Q: The target is a SnoaL-like domain-containing protein from Actinomycetes, possibly just one domain of it.

Target sequence: MDERGARAIVEEMLRRQQAGDDTFLDELVAVDMVNHAAGPQGRSGLAWILRTIDHDLGPVTLGQHHLIGNGDTVAQHLTLHGTHRESTMPLLADVPPSGRPTSWTFIHIWRVADEIIVEHWACRDDMGLLEQVRG

Starting minibinder: MTFTFEDVVSALKEIPSATEEEKEKFAKLFKEYIEKEGKSLENLTLDDLFDFTLVFLKFQTLVVEVANVLERRAAEAAQ

Predicted starting complex, target first:
């Protein structure tokens, strides 16, 4: 897949996420997606991560800053905006719900094969999130 | 995708990382959770599994492993 095609898939995933259209999981993410970042494997692992984030920090909005493609690989720099209303995800398990607004910045790296996301990496500003909610 | 409680029990058997005691406890608590919510054991979705983890946090990993088995089975059946 060329760079333009891979970027288009990641942009479509973002568009569906922002629209609340969860069909992107079934249509754009491989069942056996390999996750190199924190959290579980596969499409169901990604689905669980997103559901947990929405539960703890939702309603969320996503602000994309950069989208950089090279071949079949796309780096996506974005910030997740929310409110800390629950603490069920592992990162927040020992932090009581604070009610504070949150800004949580990620760089995701996605690999796309045959119009399907098959692999994921991430760097997460977890310390920034914790500083915001522990205050 | 929909599945039954028996599909969940069957999927648990494929998960080598959990002990038989953990699998039995998971199955018991999940069944009780579904019944308490007034939901059918014959028409479950992945959301039912994920919601279960929000109440029983210790099963987060096992739920995703079960979900991955169920998703793989569904993908193979669609072949």
């Amino acid at each position: 897949m060329d760079e333009r095609g891979a970027r288009a898939i990641v942009e479509e995933m973002l568009r569906r996420q922002q629209a609340g259209d969860d069909t992107f999981l079934d249509e754009l993410v491989a069942v056996d997606m390999v996750n190199h970042a924190a959290g579980p494997q596969g499409r169901s692992g990604l689905a669980w991560i997103l559901r947990t984030i929405d539960h703890d920090l939702g309603p969320v909005t996503l602000g994309q800053h950069h989208l950089i493609g090279n071949g079949d690989t796309v780096a996506q720099h974005l910030t997740l905006h929310g409110t800390h209303r629950e603490s069920t995800m592992p990162l927040l398990a020992d932090v009581p719900p604070s009610g504070r607004p949150t800004s949580w910045t990620f760089i995701h790296i996605w690999r796309v094969a045959d119009e399907i996301i098959v692999e994921h990496w991430a760097c997460r500003d977890d310390m920034g999130l914790l500083e915001q909610v522990r205050g | 995708m929909t599945f039954t409680f028996e599909d969940v029990v069957s999927a648990l058997k494929e998960i080598p990382s959990a002990t038989e005691e953990e699998k039995e406890k998971f199955a018991k608590l999940f069944k009780e959770y579904i019944e308490k919510e007034g939901k059918s054991l014959e028409n479950l979705t992945l959301d039912d599994l994920f919601d279960f983890t929000l109440v029983f946090l210790k099963f987060q990993t096992l739920v995703v492993e079960v979900a991955n088995v169920l998703e793989r089975r569904a993908a193979e059946a669609a072949q």

A: Every structure and every effect on binding described here is computed, not measured.

Q: The first substitution is F50S, in the binder's third helix. What does Phe50 touch, and how does serine compare?

A: The starting design cannot be placed reliably on the target, so Phe50 has no known partners. F50S underperforms in silico and is dropped. Its placement is also uncertain, so contacts cannot explain the result.

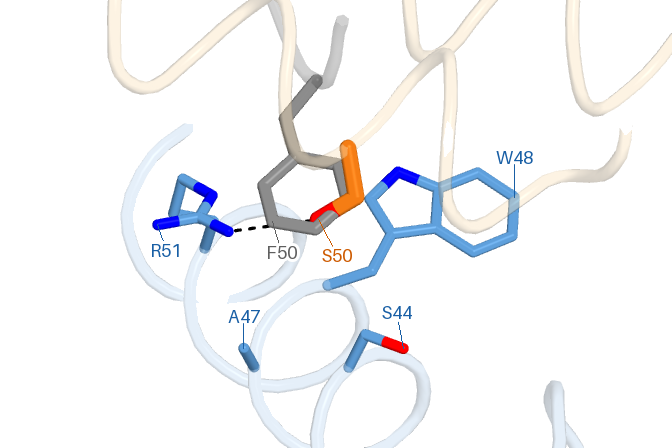
F50S with the target's Ser44, Ala47, Trp48 and Arg51, showing the old side chain in gray, the new one in orange and target residues in blue. Each close-up shows one of several predicted models, with close polar atoms joined by dashes; some don't hold up in repeat predictions, and the text doesn't count them.

Q: What about E42D with L57P, two loop positions whose partners are likewise unknown?

A: The pair brings a large predicted gain and becomes the best design so far. Neither new residue keeps a consistent contact with the target, so the effect is probably indirect. Proline restricts the backbone and might help set the angle between the third and fourth helices, but neither substitution can be credited alone.

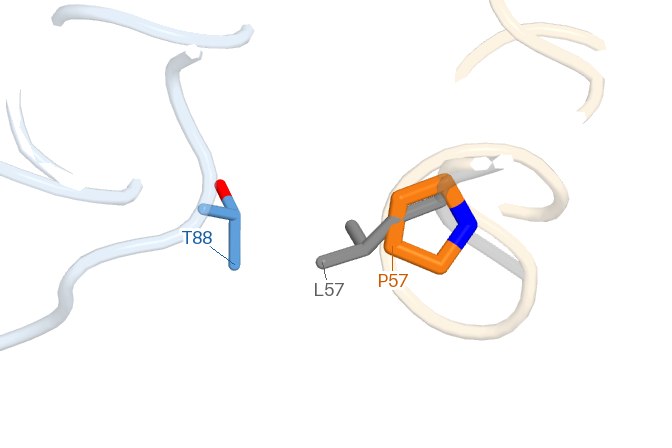
L57P with the target's Thr88.

Q: In the binder's fourth helix, Glu71 forms a salt bridge with the target's Arg43 but also lies near its negatively charged Asp26. What does E71K do?

A: It is predicted to bind far worse, and the binder loses its defined position. Lysine might suit Asp26, but it replaces attraction to Arg43 with repulsion, which appears to matter more.

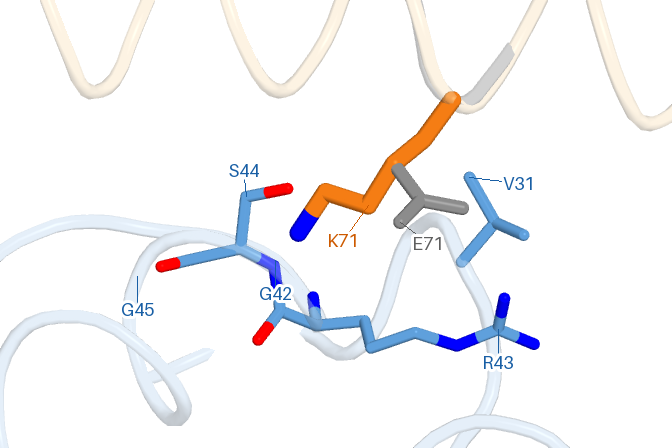
E71K laid onto the earlier design's pose, with the target's Val31, Arg43 and Ser44.

Q: In the third helix, Leu46 grazes the target's Ser44, and Asp51 forms a salt bridge with the target's Arg51. How do L46E and D51N fare together?

A: They produce a large predicted loss, with no dependable placement. Asparagine gives up the charge that pairs with Arg51, while glutamate puts a charge where a hydrophobic side chain may support the binder's fold. Either could be responsible.

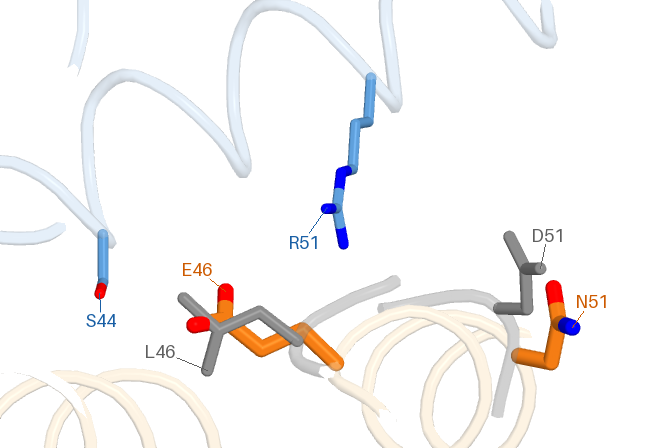
L46E and D51N with the target's Ser44 and Arg51.

Q: The binder's Asp47, a helical turn before Asp51, rests against the same Arg51 and also pairs with its charge. What happens with D47R and D51E?

A: This design underperforms badly in silico, and where it sits is unclear. D51E preserves the negative charge, so an arginine at 47 repelling the target's arginine is the likelier cause, though the pair does not prove it.

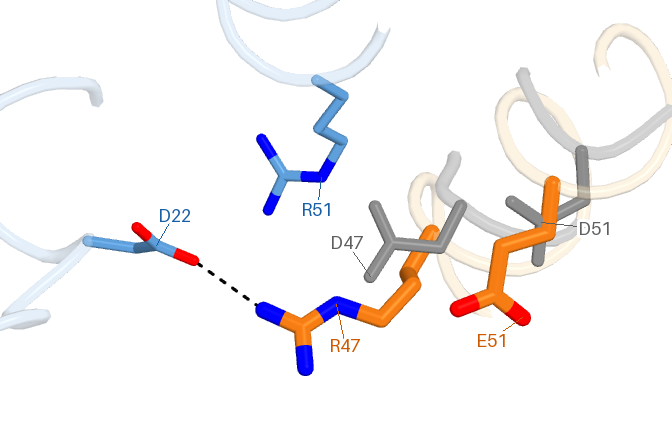
D47R and D51E with the target's Asp22 and Arg51.

Q: And D47Q alone, at that same contact with Arg51?

A: It is expected to hurt severely, again leaving the binding arrangement unresolved. Glutamine can form hydrogen bonds but not a salt bridge. Since nothing else changes, this is good evidence that position 47 favors a negative charge.

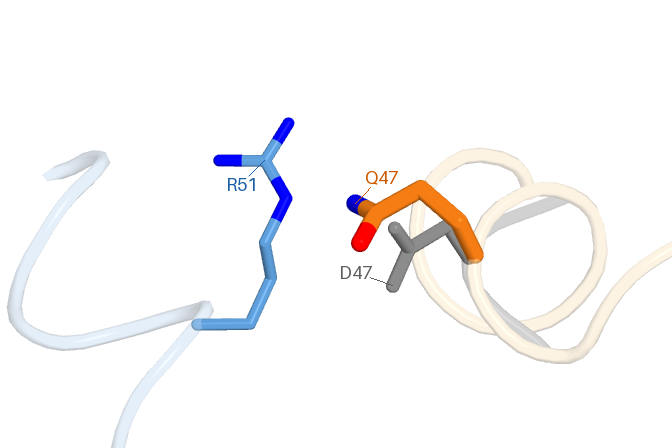
D47Q with the target's Arg51.

Q: Next come E71D and R72K. Glu71 pairs with the target's Arg43, and the binder's Arg72 only brushes the target's Val31.

A: Predicted binding is about the same, so neither is carried forward. Asp71 keeps the salt bridge, leans on Val31 and hydrogen-bonds to Ser44, though it remains near Asp26. Lys72 still just brushes Val31. Elsewhere, the binder's Leu54 reaches the target's Thr88, and its Asn68 hydrogen-bonds to the Ser44 backbone. Preserving both charges probably makes the pair tolerable, but the added contacts bring no clear benefit.

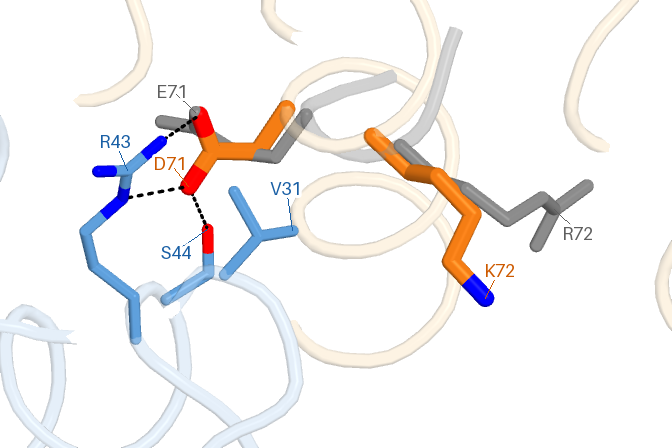
E71D and R72K with the target's Val31, Arg43 and Ser44.

Q: Val64, in the binder's fourth helix, nestles against the target's Pro40 and Trp48. What if V64I comes with E71M, at the residue facing Arg43?

A: The predicted loss is large, and no clear placement emerges. Methionine cannot form the salt bridge, which might be explanation enough. Isoleucine could also crowd the site, but its effect cannot be separated.

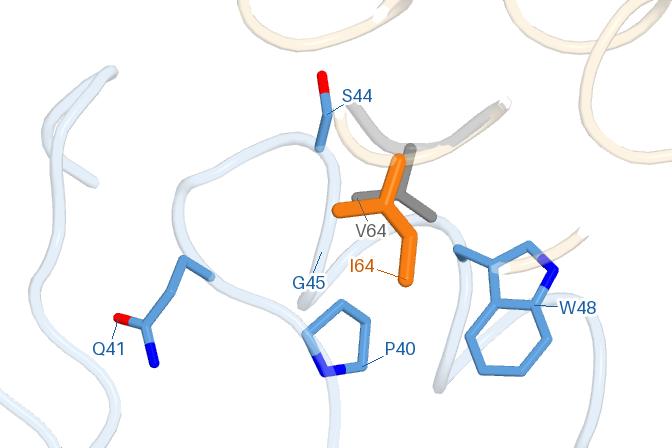
V64I laid onto the earlier design's pose, with the target's Pro40, Ser44 and Trp48.

Q: In the best design so far, Phe50 lies against the target's Ser44, Ala47, Trp48 and Arg51. How does F50H do alongside E71L, which replaces Arg43's partner?

A: The design is predicted to bind much worse and has no settled position. Histidine is smaller and more polar than phenylalanine, so it may cover this largely nonpolar patch poorly. Leucine also removes the charge at 71, leaving two plausible causes.

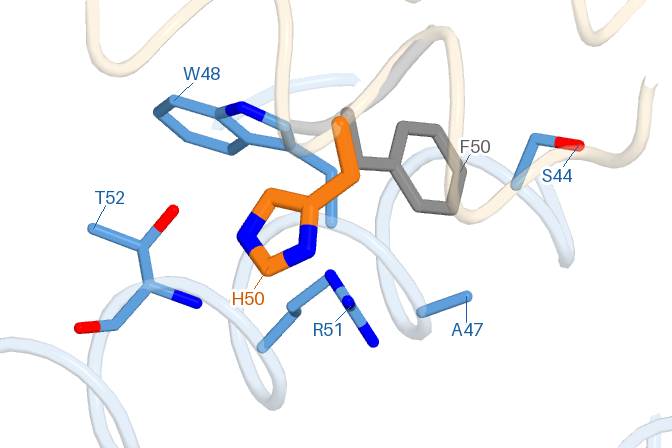
F50H laid onto the earlier design's pose, with the target's Ser44, Ala47, Trp48 and Arg51.

Q: Thr53, in the binder's third helix, hydrogen-bonds to the target's Trp48. What does T53S change?

A: It strongly outperforms in silico and becomes the best design so far. Serine keeps the hydrogen bond, and the neighboring Leu54 gains contact with the target's Thr52. Removing threonine's methyl group may let the helix settle more snugly while retaining the useful hydroxyl.

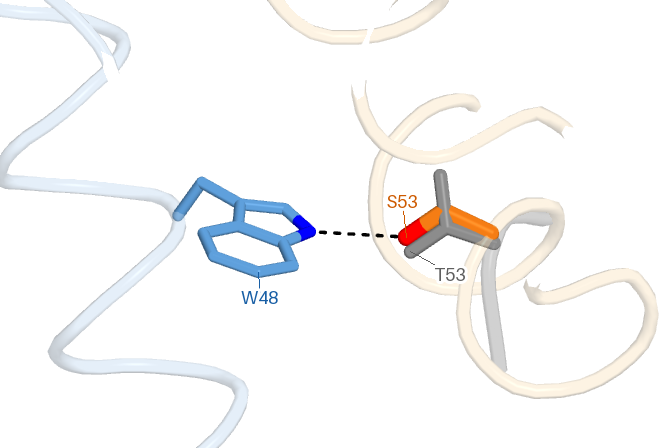
T53S with the target's Trp48.

Q: Phe50 now meets the target's Ala47, Trp48 and Arg51. Gln60, in the binder's fourth helix, touches Trp48 and hydrogen-bonds to the target's Thr88 backbone. What about F50H with Q60R?

A: Together they are expected to hurt greatly, and the placement becomes unreliable. Arginine may be too long for the space beside Trp48, and histidine may again weaken the nonpolar contact. Both designs containing F50H do poorly, but each carries a second substitution.

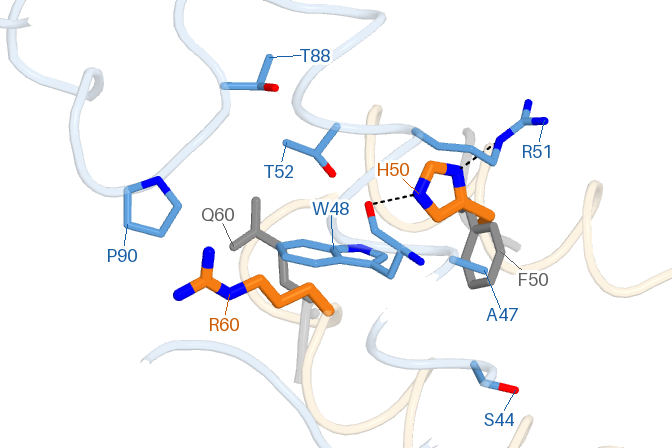
F50H and Q60R with the target's Trp48, Arg51, Thr88 and Pro90.

Q: S53M and V64Y change the binder's hydrogen-bond partner for Trp48 and the valine against Pro40 and Trp48. What is the result?

A: A large predicted loss, with no well-defined complex. Methionine lacks the hydroxyl, and tyrosine is much bulkier than valine. Either or both could disturb the fit around Trp48.

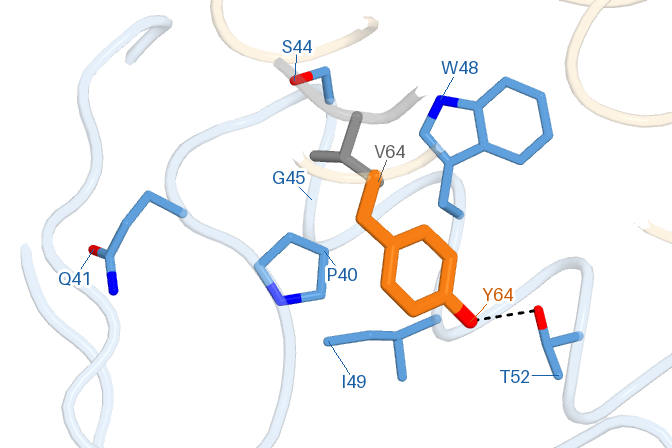
V64Y with the target's Pro40, Ser44, Gly45 and Trp48.

Q: Now take D51L with L54M. The binder's Asp51 pairs with the target's Arg51, while Leu54 rests on the target's Thr52 and His55.

A: The pair is roughly neutral in silico and is not kept. Leu51 makes only glancing contact with Arg51, but Met54 spreads across Arg51, Thr52, His55 and Thr88. The backbone of the binder's Ala67 also gains a hydrogen bond to Ser44. The broader contact may offset the lost salt bridge, or that bridge may matter little while Asp47 remains. Either way, a charge at 51 is not indispensable here.

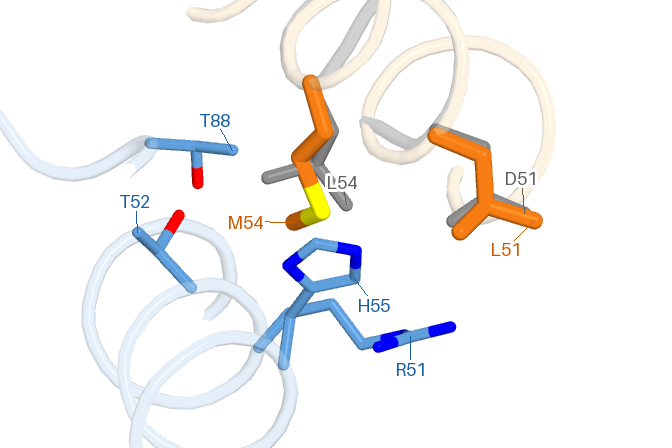
L54M and D51L with the target's Arg51, Thr52, His55 and Thr88.

Q: What does L46I do, given that Leu46 only skims the target's Ser44?

A: It is predicted to bind worse and is set aside. Ile46 has no consistent contact with the target. The binder's Asp47 also stops resting against Arg51, and Leu54 loses Thr52. Isoleucine branches closer to the backbone and may shift the third helix, which suggests that position 46 helps align its neighbors.

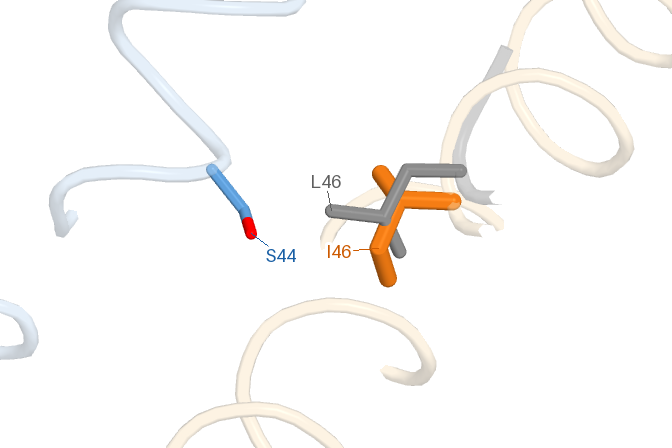
L46I with the target's Ser44.

Q: Lys13, in the binder's first helix, has no regular partner on the target, and Glu71 still lies near Arg43 and Asp26. How do K13E and E71D fare?

A: They give a predicted gain and become the best design so far. Glu13 likewise has no regular partner. Asp71 keeps the Arg43 salt bridge, hydrogen-bonds to Ser44 and is no longer close to Asp26. The binder's Phe50 regains Ser44, while the Ala67 backbone and Asn68 form hydrogen bonds to that serine. The shorter acid may fit better, but E71D was neutral alongside R72K, so K13E or the intervening T53S may contribute.

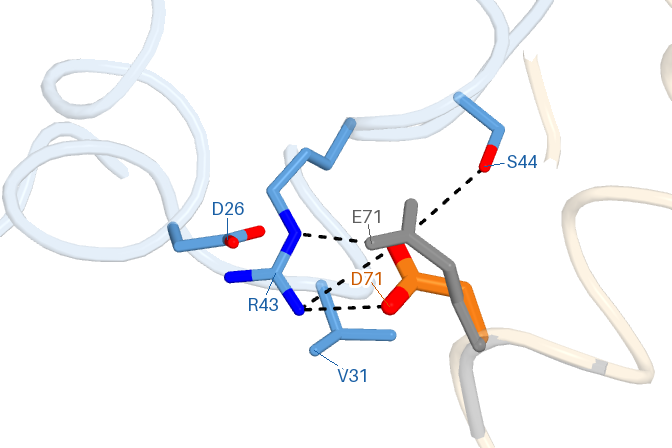
E71D with the target's Asp26, Val31, Arg43 and Ser44.

Q: What about D47E with D71G? Asp47 engages the target's Arg51, and Asp71 its Arg43 and Ser44.

A: This design underperforms by a wide margin in silico. Glu47 keeps both the salt bridge and the close contact with Arg51, whereas Gly71 loses its partners and merely grazes Val31. The binder's Phe50 and Asn68 lose their contacts with Ser44, and Leu54 loses Thr52. Glycine, which has no charge and tends to destabilize helices, is the likelier cause, though D47E may share the blame.

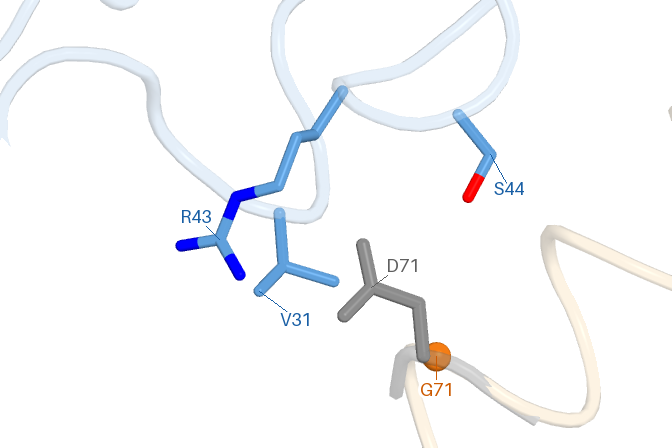
D71G with the target's Val31, Arg43 and Ser44.

Q: Which design is best overall?

A: The one carrying K13E, E42D, T53S, L57P and E71D. It is predicted to bind far better than the start, with a confidently modelled interface.

Final sequence: MTFTFEDVVSALEEIPSATEEEKEKFAKLFKEYIEKEGKSLDNLTLDDLFDFSLVFPKFQTLVVEVANVLDRRAAEAAQ

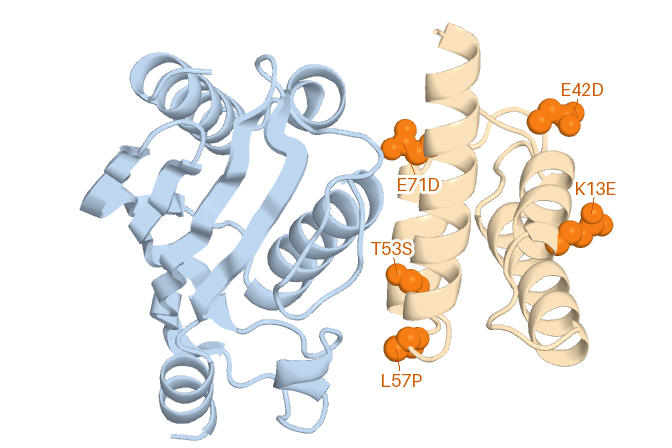
The final complex, with the target in pale blue, the binder in pale orange and side chains that differ from the start as orange spheres.

Q: So what does this target want from a binder?

A: The predictions favor acidic residues facing the target's arginines: Asp47 against Arg51, and Asp71 against Arg43. Asp51 also pairs with Arg51 but appears more replaceable.

Between these, they favor a close fit around the target's Trp48, made by the binder's aromatic Phe50, the small hydroxyl-bearing Ser53, the neutral Gln60 and the compact, hydrophobic Val64. Leu54 covers the target's Thr52 and His55, while the Ala67 backbone, Asn68 and Asp71 hydrogen-bond to its Ser44. Leu46 and the pair Asp42 and Pro57 seem to help indirectly and are worth retaining.

The predictions argue most clearly against neutral or positive residues at 47 and 71, and against isoleucine at 46. Histidine at 50 and larger side chains at 53, 60 or 64 also look unfavorable, although that evidence comes mostly from paired substitutions.